Mutating a minibinder against a mycobacterial methyltransferase

The binder covered a surface of strands, helices and loops on an S-adenosyl-L-methionine-dependent methyltransferase from Mycobacteriaceae, where hydrophobic patches lay among charged side chains. All structures and outcomes described here are computed predictions, and none has been checked by experiment.

The target sequence was: MILAAGMDARAYRLSWPDGTTVYELDQPEVIAAKAAALEGEQALCTRVAVGVDLTGDWTAALRANGFDDRRPTAWLAEGLLQYLDEAAVGTVFERVDALSATGSVLLYDVVGKTLLAAQLLAAVRQSMARNGAPWLFGTDQPAELAERHGWSAVVTDVAVPGNEWGRWFAPAVPMDVPDVPRGYFVEATK

The 63-residue binder started as: GFMKKLIKSQKKNFFLIFDIQLYIAYDYDDDDPPVTFEKLVKLDLKQGDDDNPTFEEVKNFLR

Structure prediction before any mutation:
Amino acid sequence: MILAAGMDARAYRLSWPDGTTVYELDQPEVIAAKAAALEGEQALCTRVAVGVDLTGDWTAALRANGFDDRRPTAWLAEGLLQYLDEAAVGTVFERVDALSATGSVLLYDVVGKTLLAAQLLAAVRQSMARNGAPWLFGTDQPAELAERHGWSAVVTDVAVPGNEWGRWFAPAVPMDVPDVPRGYFVEATK
Amino acid sequence: GFMKKLIKSQKKNFFLIFDIQLYIAYDYDDDDPPVTFEKLVKLDLKQGDDDNPTFEEVKNFLR
């Protein structure tokens, strides 16, 4: 299981199955800051933090830290893809596919093109851009990212669980309606 | 099973991050304390399996 998200503390709070190794992949400075923030906390799994440049060859770093591509892996790519250009997104999916045994799962979220351009979120995007994290990528074919590698995928509009929990600003509209600001949750299986 | 719990946690984390971004973009005042990475890690750490904090609860934690 690989996490590309800085503040994520799930290695310390979820009840992982016995013998689970959680790999956390991030910039070295983020890993150091996270270790300091979590000082005195006890992980609920075997946690392996791998410091990398996410634009570099992080597959080699994973293997050097004991990653076993013969075992099924649950991959998490959360709050990531909107910050990458299209070529970098393609590389992430190519590498995840190459490192995944049959029965692996990839859980990701991705922004739709209308949401990427939405005036309603302009302040959020501008705030992120001022902090060096502009939103670069969106797609209206969220499952295709995994399906091009032969994975099966299930897509959920973010608005569905968002409205159930009172956490989303727009009604759930059928996904075949164009020009609706959407986010997508995708569950892909190899 | 555990996979359902993991999938639910993905969705909950999405909305937690979204609330943090809304606070920073719309409600953060130059007089408020900085939103530090340490605060964000500790906010995530205290989430439970069935927790669904309100936006006001997230904002109050960050202040």

Its long first helix lay across the target's strands and neighbouring helices and loops, while its second helix sat near target Met7 and Arg13. Each mutant was made from the best binder so far, the incumbent, and compared with it.

Gln10His and Asp19Ala, both in the first helix, together scored above the starting design. His10 kept glutamine's hydrogen bond to the backbone of target Tyr108, added one to target Glu78, and rested against target Leu107 and Phe185. Binder Asn13 also gained a hydrogen bond to that glutamate, while Ala19 gave up a salt bridge to target Arg167. A compact polar ring plausibly suited this mixed pocket, though neither mutation was tested alone. This mutant became the incumbent.

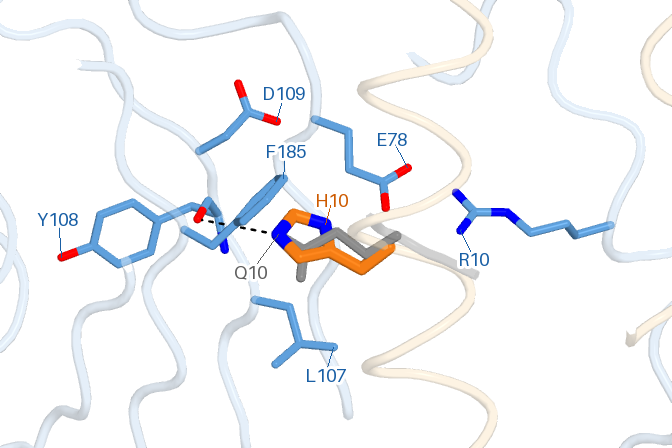
Gln10His is shown with the old side chain gray, the new one orange, and target residues including Glu78, Tyr108 and Phe185 blue. Here and below, any dashes link polar atoms that lie close in one sampled model; the text goes by what most predictions agree on, which may be fewer bonds.

Lys11Gly in the first helix, with Gly48Asp in a loop, scored far below the incumbent. Lys11 had lain along target Trp165 and Phe185 and paired with target Glu187. Glycine kept almost none of this, and may also have loosened the helix. Binder His10 lost its hydrogen bonds, and Asp48 found no lasting partner.

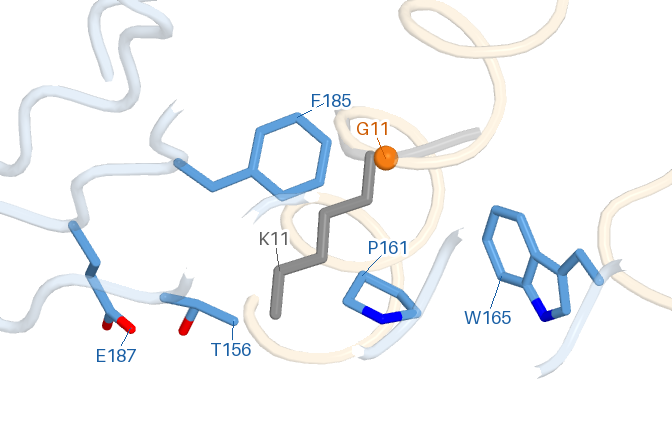
Lys11Gly is shown with target Trp165, Phe185 and Glu187.

The mutant carrying Lys5Arg and Asn52Leu scored about level with the incumbent and was not kept. Arg5, in the first helix, hydrogen-bonded to the backbone of target Ser15. Loop residue Leu52 added packing against target Arg167, but binder Thr54 lost its own, so the gains may have been offset.

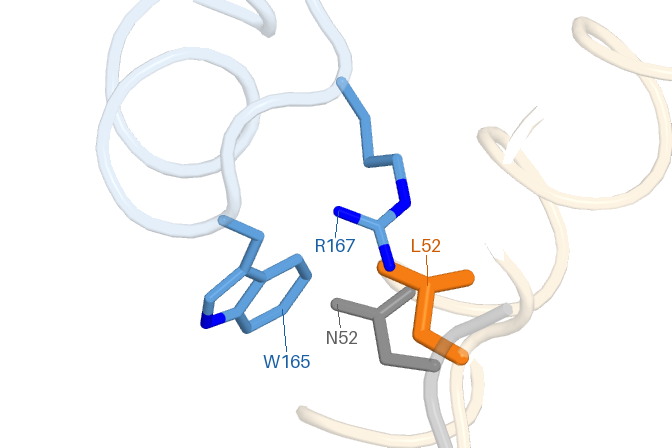
Asn52Leu is shown beside target Trp165 and Arg167.

Combining Ser9Ala, Lys11Tyr and Gly48His gave a score far below the incumbent's. Ala9 touched target Leu14 but lacked serine's hydrogen bond to target Arg10. Tyr11 retained the aromatic neighbours, yet replaced the salt bridge to target Glu187 with a hydrogen bond, and His48 made no stable contact. The lost polar interactions were a possible cause.

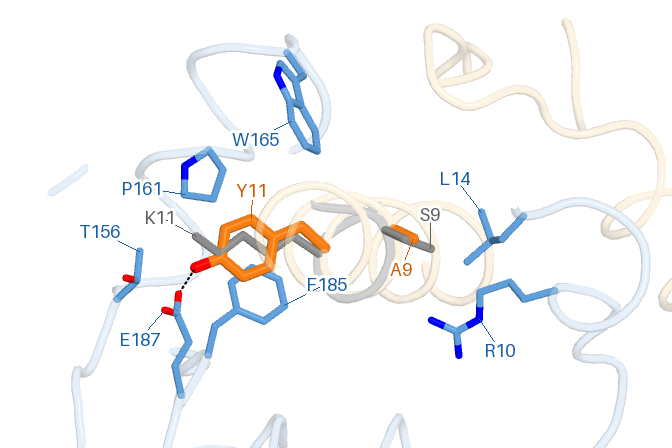
Lys11Tyr and Ser9Ala appear with target Arg10, Leu14, Trp165 and Glu187.

Met3Phe and Lys42Arg, in the first and second helices, left the score essentially unchanged, and the incumbent stayed. Phe3 met target Val105 as methionine had, and Arg42, like lysine, only grazed target Ala37.

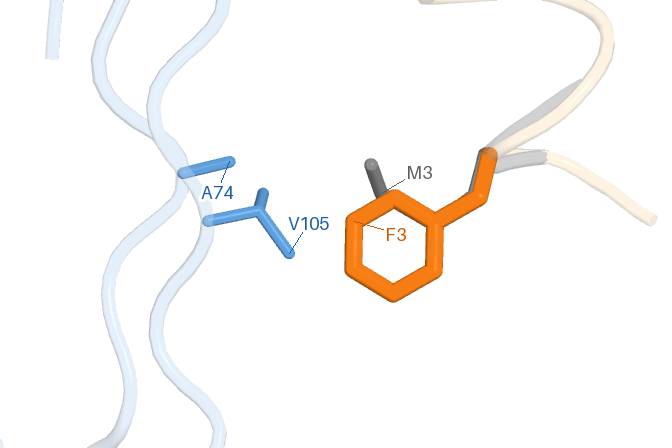
Met3Phe is shown near target Ala74 and Val105.

Lys5Arg and Asn52Leu returned with Phe18Met, and this mutant scored on a par with the incumbent without replacing it. Arg5 and Leu52 behaved as before. In the first helix, Met18 kept the ring's contacts with target Leu121 and Trp168 but not Phe169, suggesting that a flexible hydrophobic side chain could serve here.

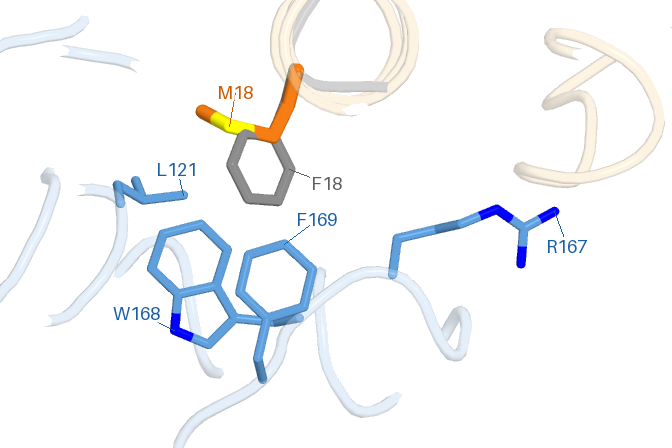
Phe18Met appears among target Leu121, Trp168 and Phe169.

His10Tyr, Ile17Trp and Gln47Asp scored below the incumbent. Tyr10 hydrogen-bonded to the target's backbone but no longer to its Glu78, and binder Asn13 and Phe14 lost some packing. Trp17 reached target Trp135, and Asp47, in the second helix, formed a salt bridge with target Arg13. These additions apparently did not make up for the disturbance around binder position 10.

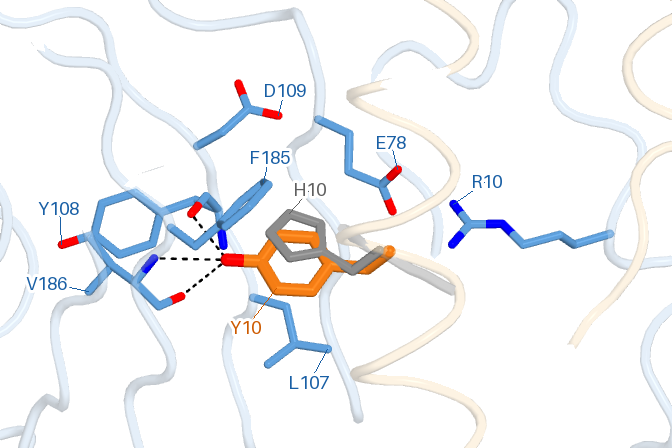
His10Tyr is shown with target Glu78, Tyr108 and Val186.

With Phe2Leu, His10Trp and Pro53Tyr, the score fell far below the incumbent's. Trp10 touched more of the target but made none of histidine's hydrogen bonds, and binder Asn13 lost its hold on target Glu78. Leu2 gave up contact with target Ser15, while Tyr53 kept the loop's backbone bond to target Arg167. Bulk at position 10 seemed a poor substitute for polar fit, although the other mutations may have contributed.

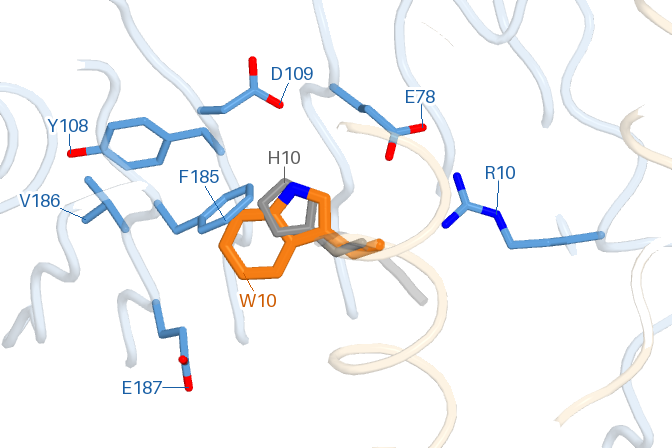
His10Trp is shown with target Glu78, Tyr108, Phe185 and Glu187.

Ile17Arg, Gln47Met and Asn52Leu together scored above the incumbent. Ile17 had only brushed target Met7, whereas Arg17 reached target Glu78 and Gly79 and formed a salt bridge with target Asp109. Met47 lay against target Arg13 as glutamine had, and Leu52 against target Trp165 and Arg167. Earlier mutants with Leu52 had made no headway, so a positive charge in this acidic patch was the likeliest explanation, though it was not isolated. All three mutations were carried forward in the new incumbent.

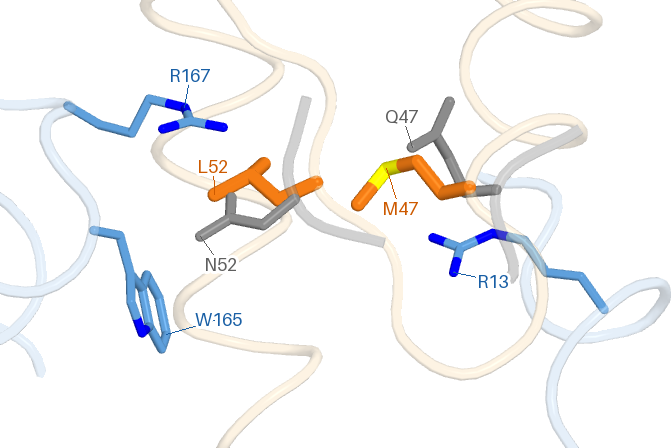
Asn52Leu and Gln47Met appear with target Arg13, Trp165 and Arg167.

Pairing Lys11Ile with Met47Tyr put the score below the new incumbent's. Ile11 preserved hydrophobic contact with target Trp165 and Phe185 but could not pair with target Glu187, again suggesting that lysine's charge mattered. Tyr47 also lost most of methionine's contact with target Arg13.

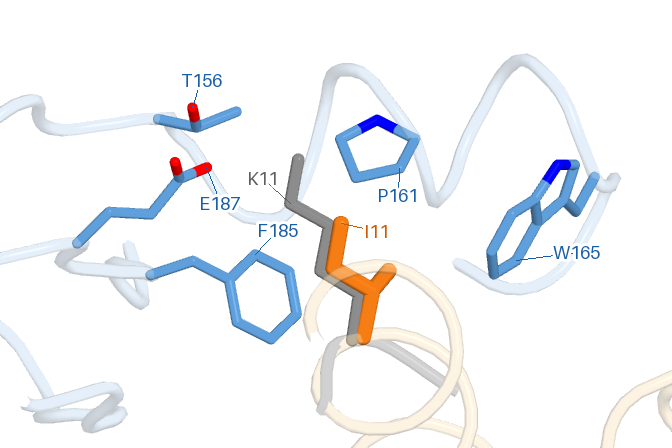
Lys11Ile is shown with target Pro161, Trp165, Phe185 and Glu187.

A mutant with Leu6Val, Ile7Lys and Leu45Gln scored far below the incumbent. Leu6 had nestled among target Trp16, Leu76 and Leu107, which the shorter valine scarcely reached. In the second helix, Gln45 gained a hydrogen bond to target Glu41 but lost contact with target Tyr12. Lys7 added a salt bridge to target Glu187, yet the new polar bonds seemingly could not repay the lost hydrophobic packing.

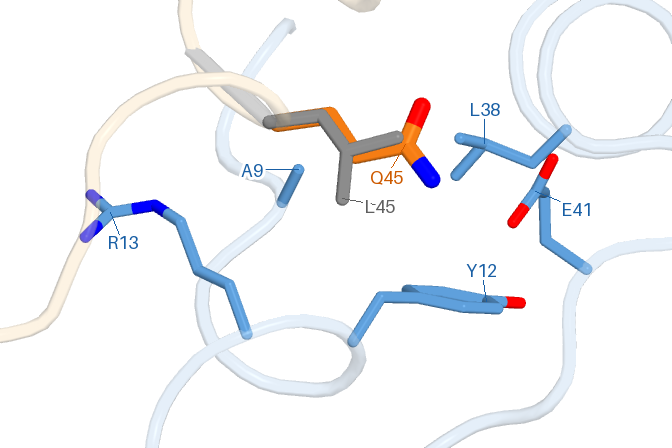
Leu45Gln appears among target Ala9, Tyr12, Leu38 and Glu41.

Asp44Glu, Leu45Ile and Thr54Glu came in below the incumbent. Glu44 kept aspartate's bonds to target Ala9 and Arg13 and remained near the like charge of target Asp8. Ile45 exchanged target Glu41 for Leu38, and Glu54 gained a salt bridge from the loop to target Arg167. The contacts did not clearly explain the drop.

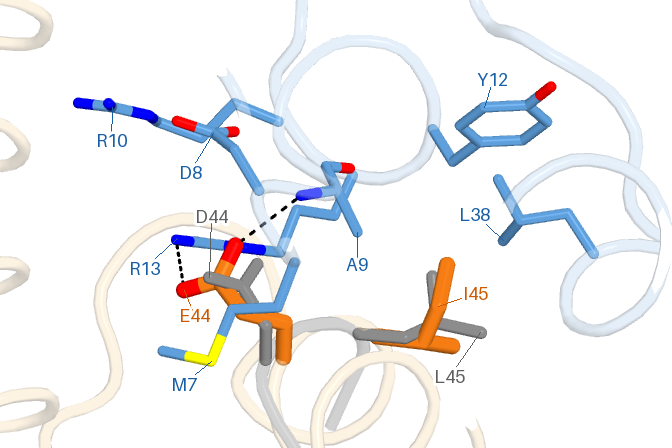
Asp44Glu and Leu45Ile are shown with target Asp8, Ala9, Tyr12 and Arg13.

Phe14Ile, Tyr26Leu and Asp44Leu produced a score far below the incumbent's. Ile14 lost the ring's reach to target Val158 and Trp168, and Leu26 lacked tyrosine's hydrogen bond to the backbone of target Leu120. Leu44 removed the like charge beside target Asp8, but also the salt bridge to target Arg13 and the hydrogen bond to target Ala9. Any of these lost interactions could have mattered.

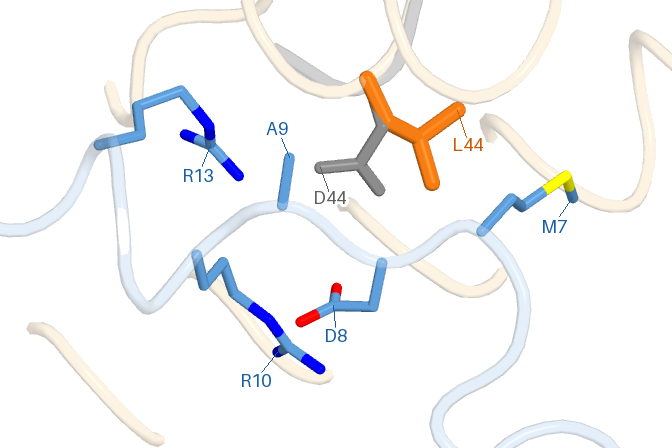
Asp44Leu is shown with target Met7, Asp8, Ala9 and Arg13.

Lys4Glu with Lys5Arg scored about the same as the incumbent and was set aside. Neither side chain at binder position 4 engaged the target consistently. Arg5 again bonded to the backbone of target Ser15, while binder Asp49 lost a hydrogen bond to that serine, perhaps an even trade.

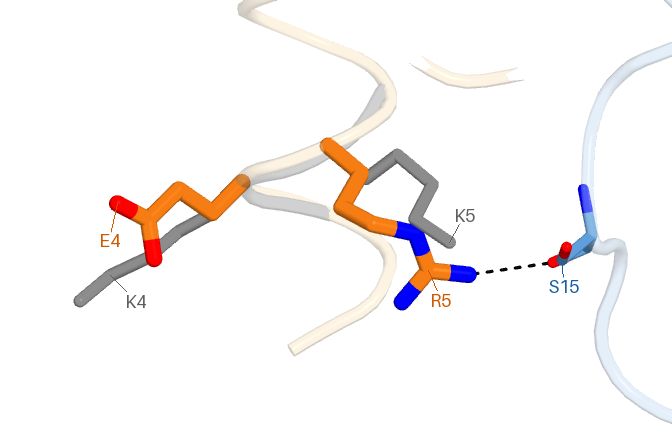
Lys5Arg and Lys4Glu appear with target Ser15.

After Phe2Tyr and Asp49Ser, the design scored below the incumbent. Tyr2 met target Ser15, Trp16 and Pro17 just as phenylalanine had. In the loop, Ser49 lost aspartate's hydrogen bonds to target Ser15, the more visible cost, though a penalty from tyrosine's hydroxyl could not be excluded.

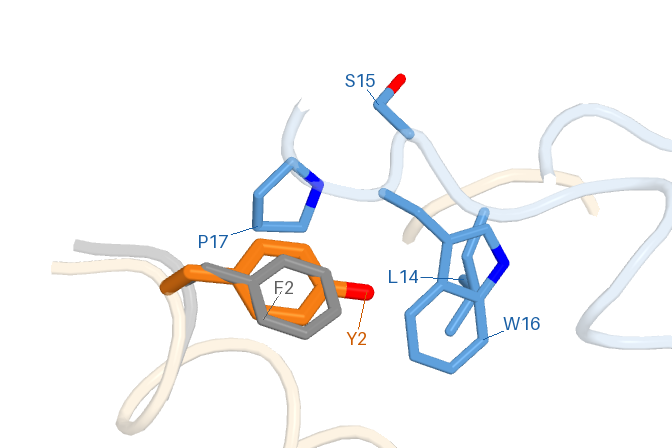
Phe2Tyr is shown beside target Ser15, Trp16 and Pro17.

The combination of Lys11Ile, Arg17Phe and Met47Phe scored far below the incumbent. The salt bridges to target Glu187 and Asp109 disappeared, Phe17 settled against target Met7 instead, and Phe47 only skimmed target Arg13. Binder His10 also lost its bond to the target's backbone. The drop exceeded that of the similar Lys11Ile and Met47Tyr mutant, consistent with a contribution from Arg17.

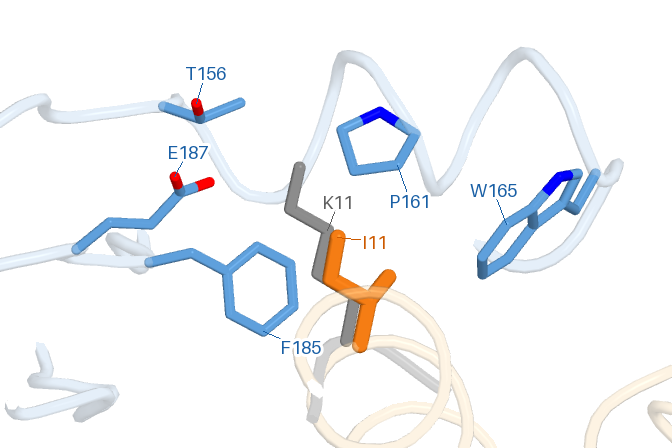
Lys11Ile appears with target Thr156, Trp165, Phe185 and Glu187.

The best design overall carried Gln10His, Ile17Arg, Asp19Ala, Gln47Met and Asn52Leu. It scored far above the start, and its interface was predicted with confidence.

Its sequence was: GFMKKLIKSHKKNFFLRFAIQLYIAYDYDDDDPPVTFEKLVKLDLKMGDDDLPTFEEVKNFLR

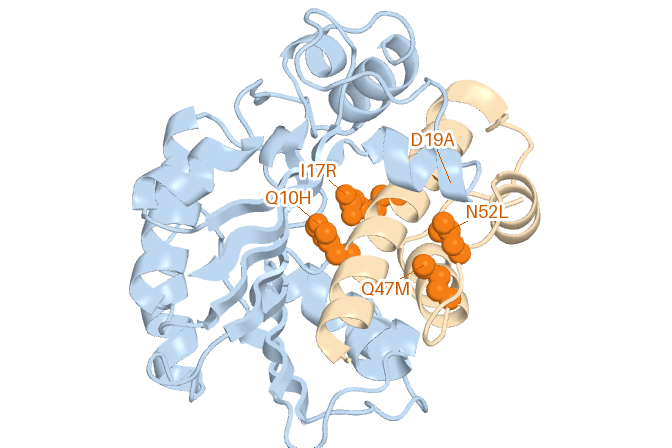
The final complex is shown with the target pale blue, the binder pale orange, and side chains that differ from the start as orange spheres.

Because mutations always came in groups, the preferences at single positions remained inferences. The predictions favored a first helix that answered the target's acidic residues: a compact hydrogen-bonding histidine at position 10 for target Glu78, lysine at 11 for target Glu187, and arginine at 17 for target Asp109. Around these they favored a full-length leucine at binder position 6 and an aromatic ring at 14, with Asp44 and Leu45 securing the second helix and Asp49 the loop. Binder Phe15 and Phe37 made broad contacts but were never varied, while positions 3, 4, 5, 18 and 42 tolerated the changes tried. The changes to avoid, by these predictions, were removing the positive charges at 11 and 17, enlarging the ring at 10, shrinking the hydrophobic anchors, and giving up existing hydrogen bonds for extra bulk.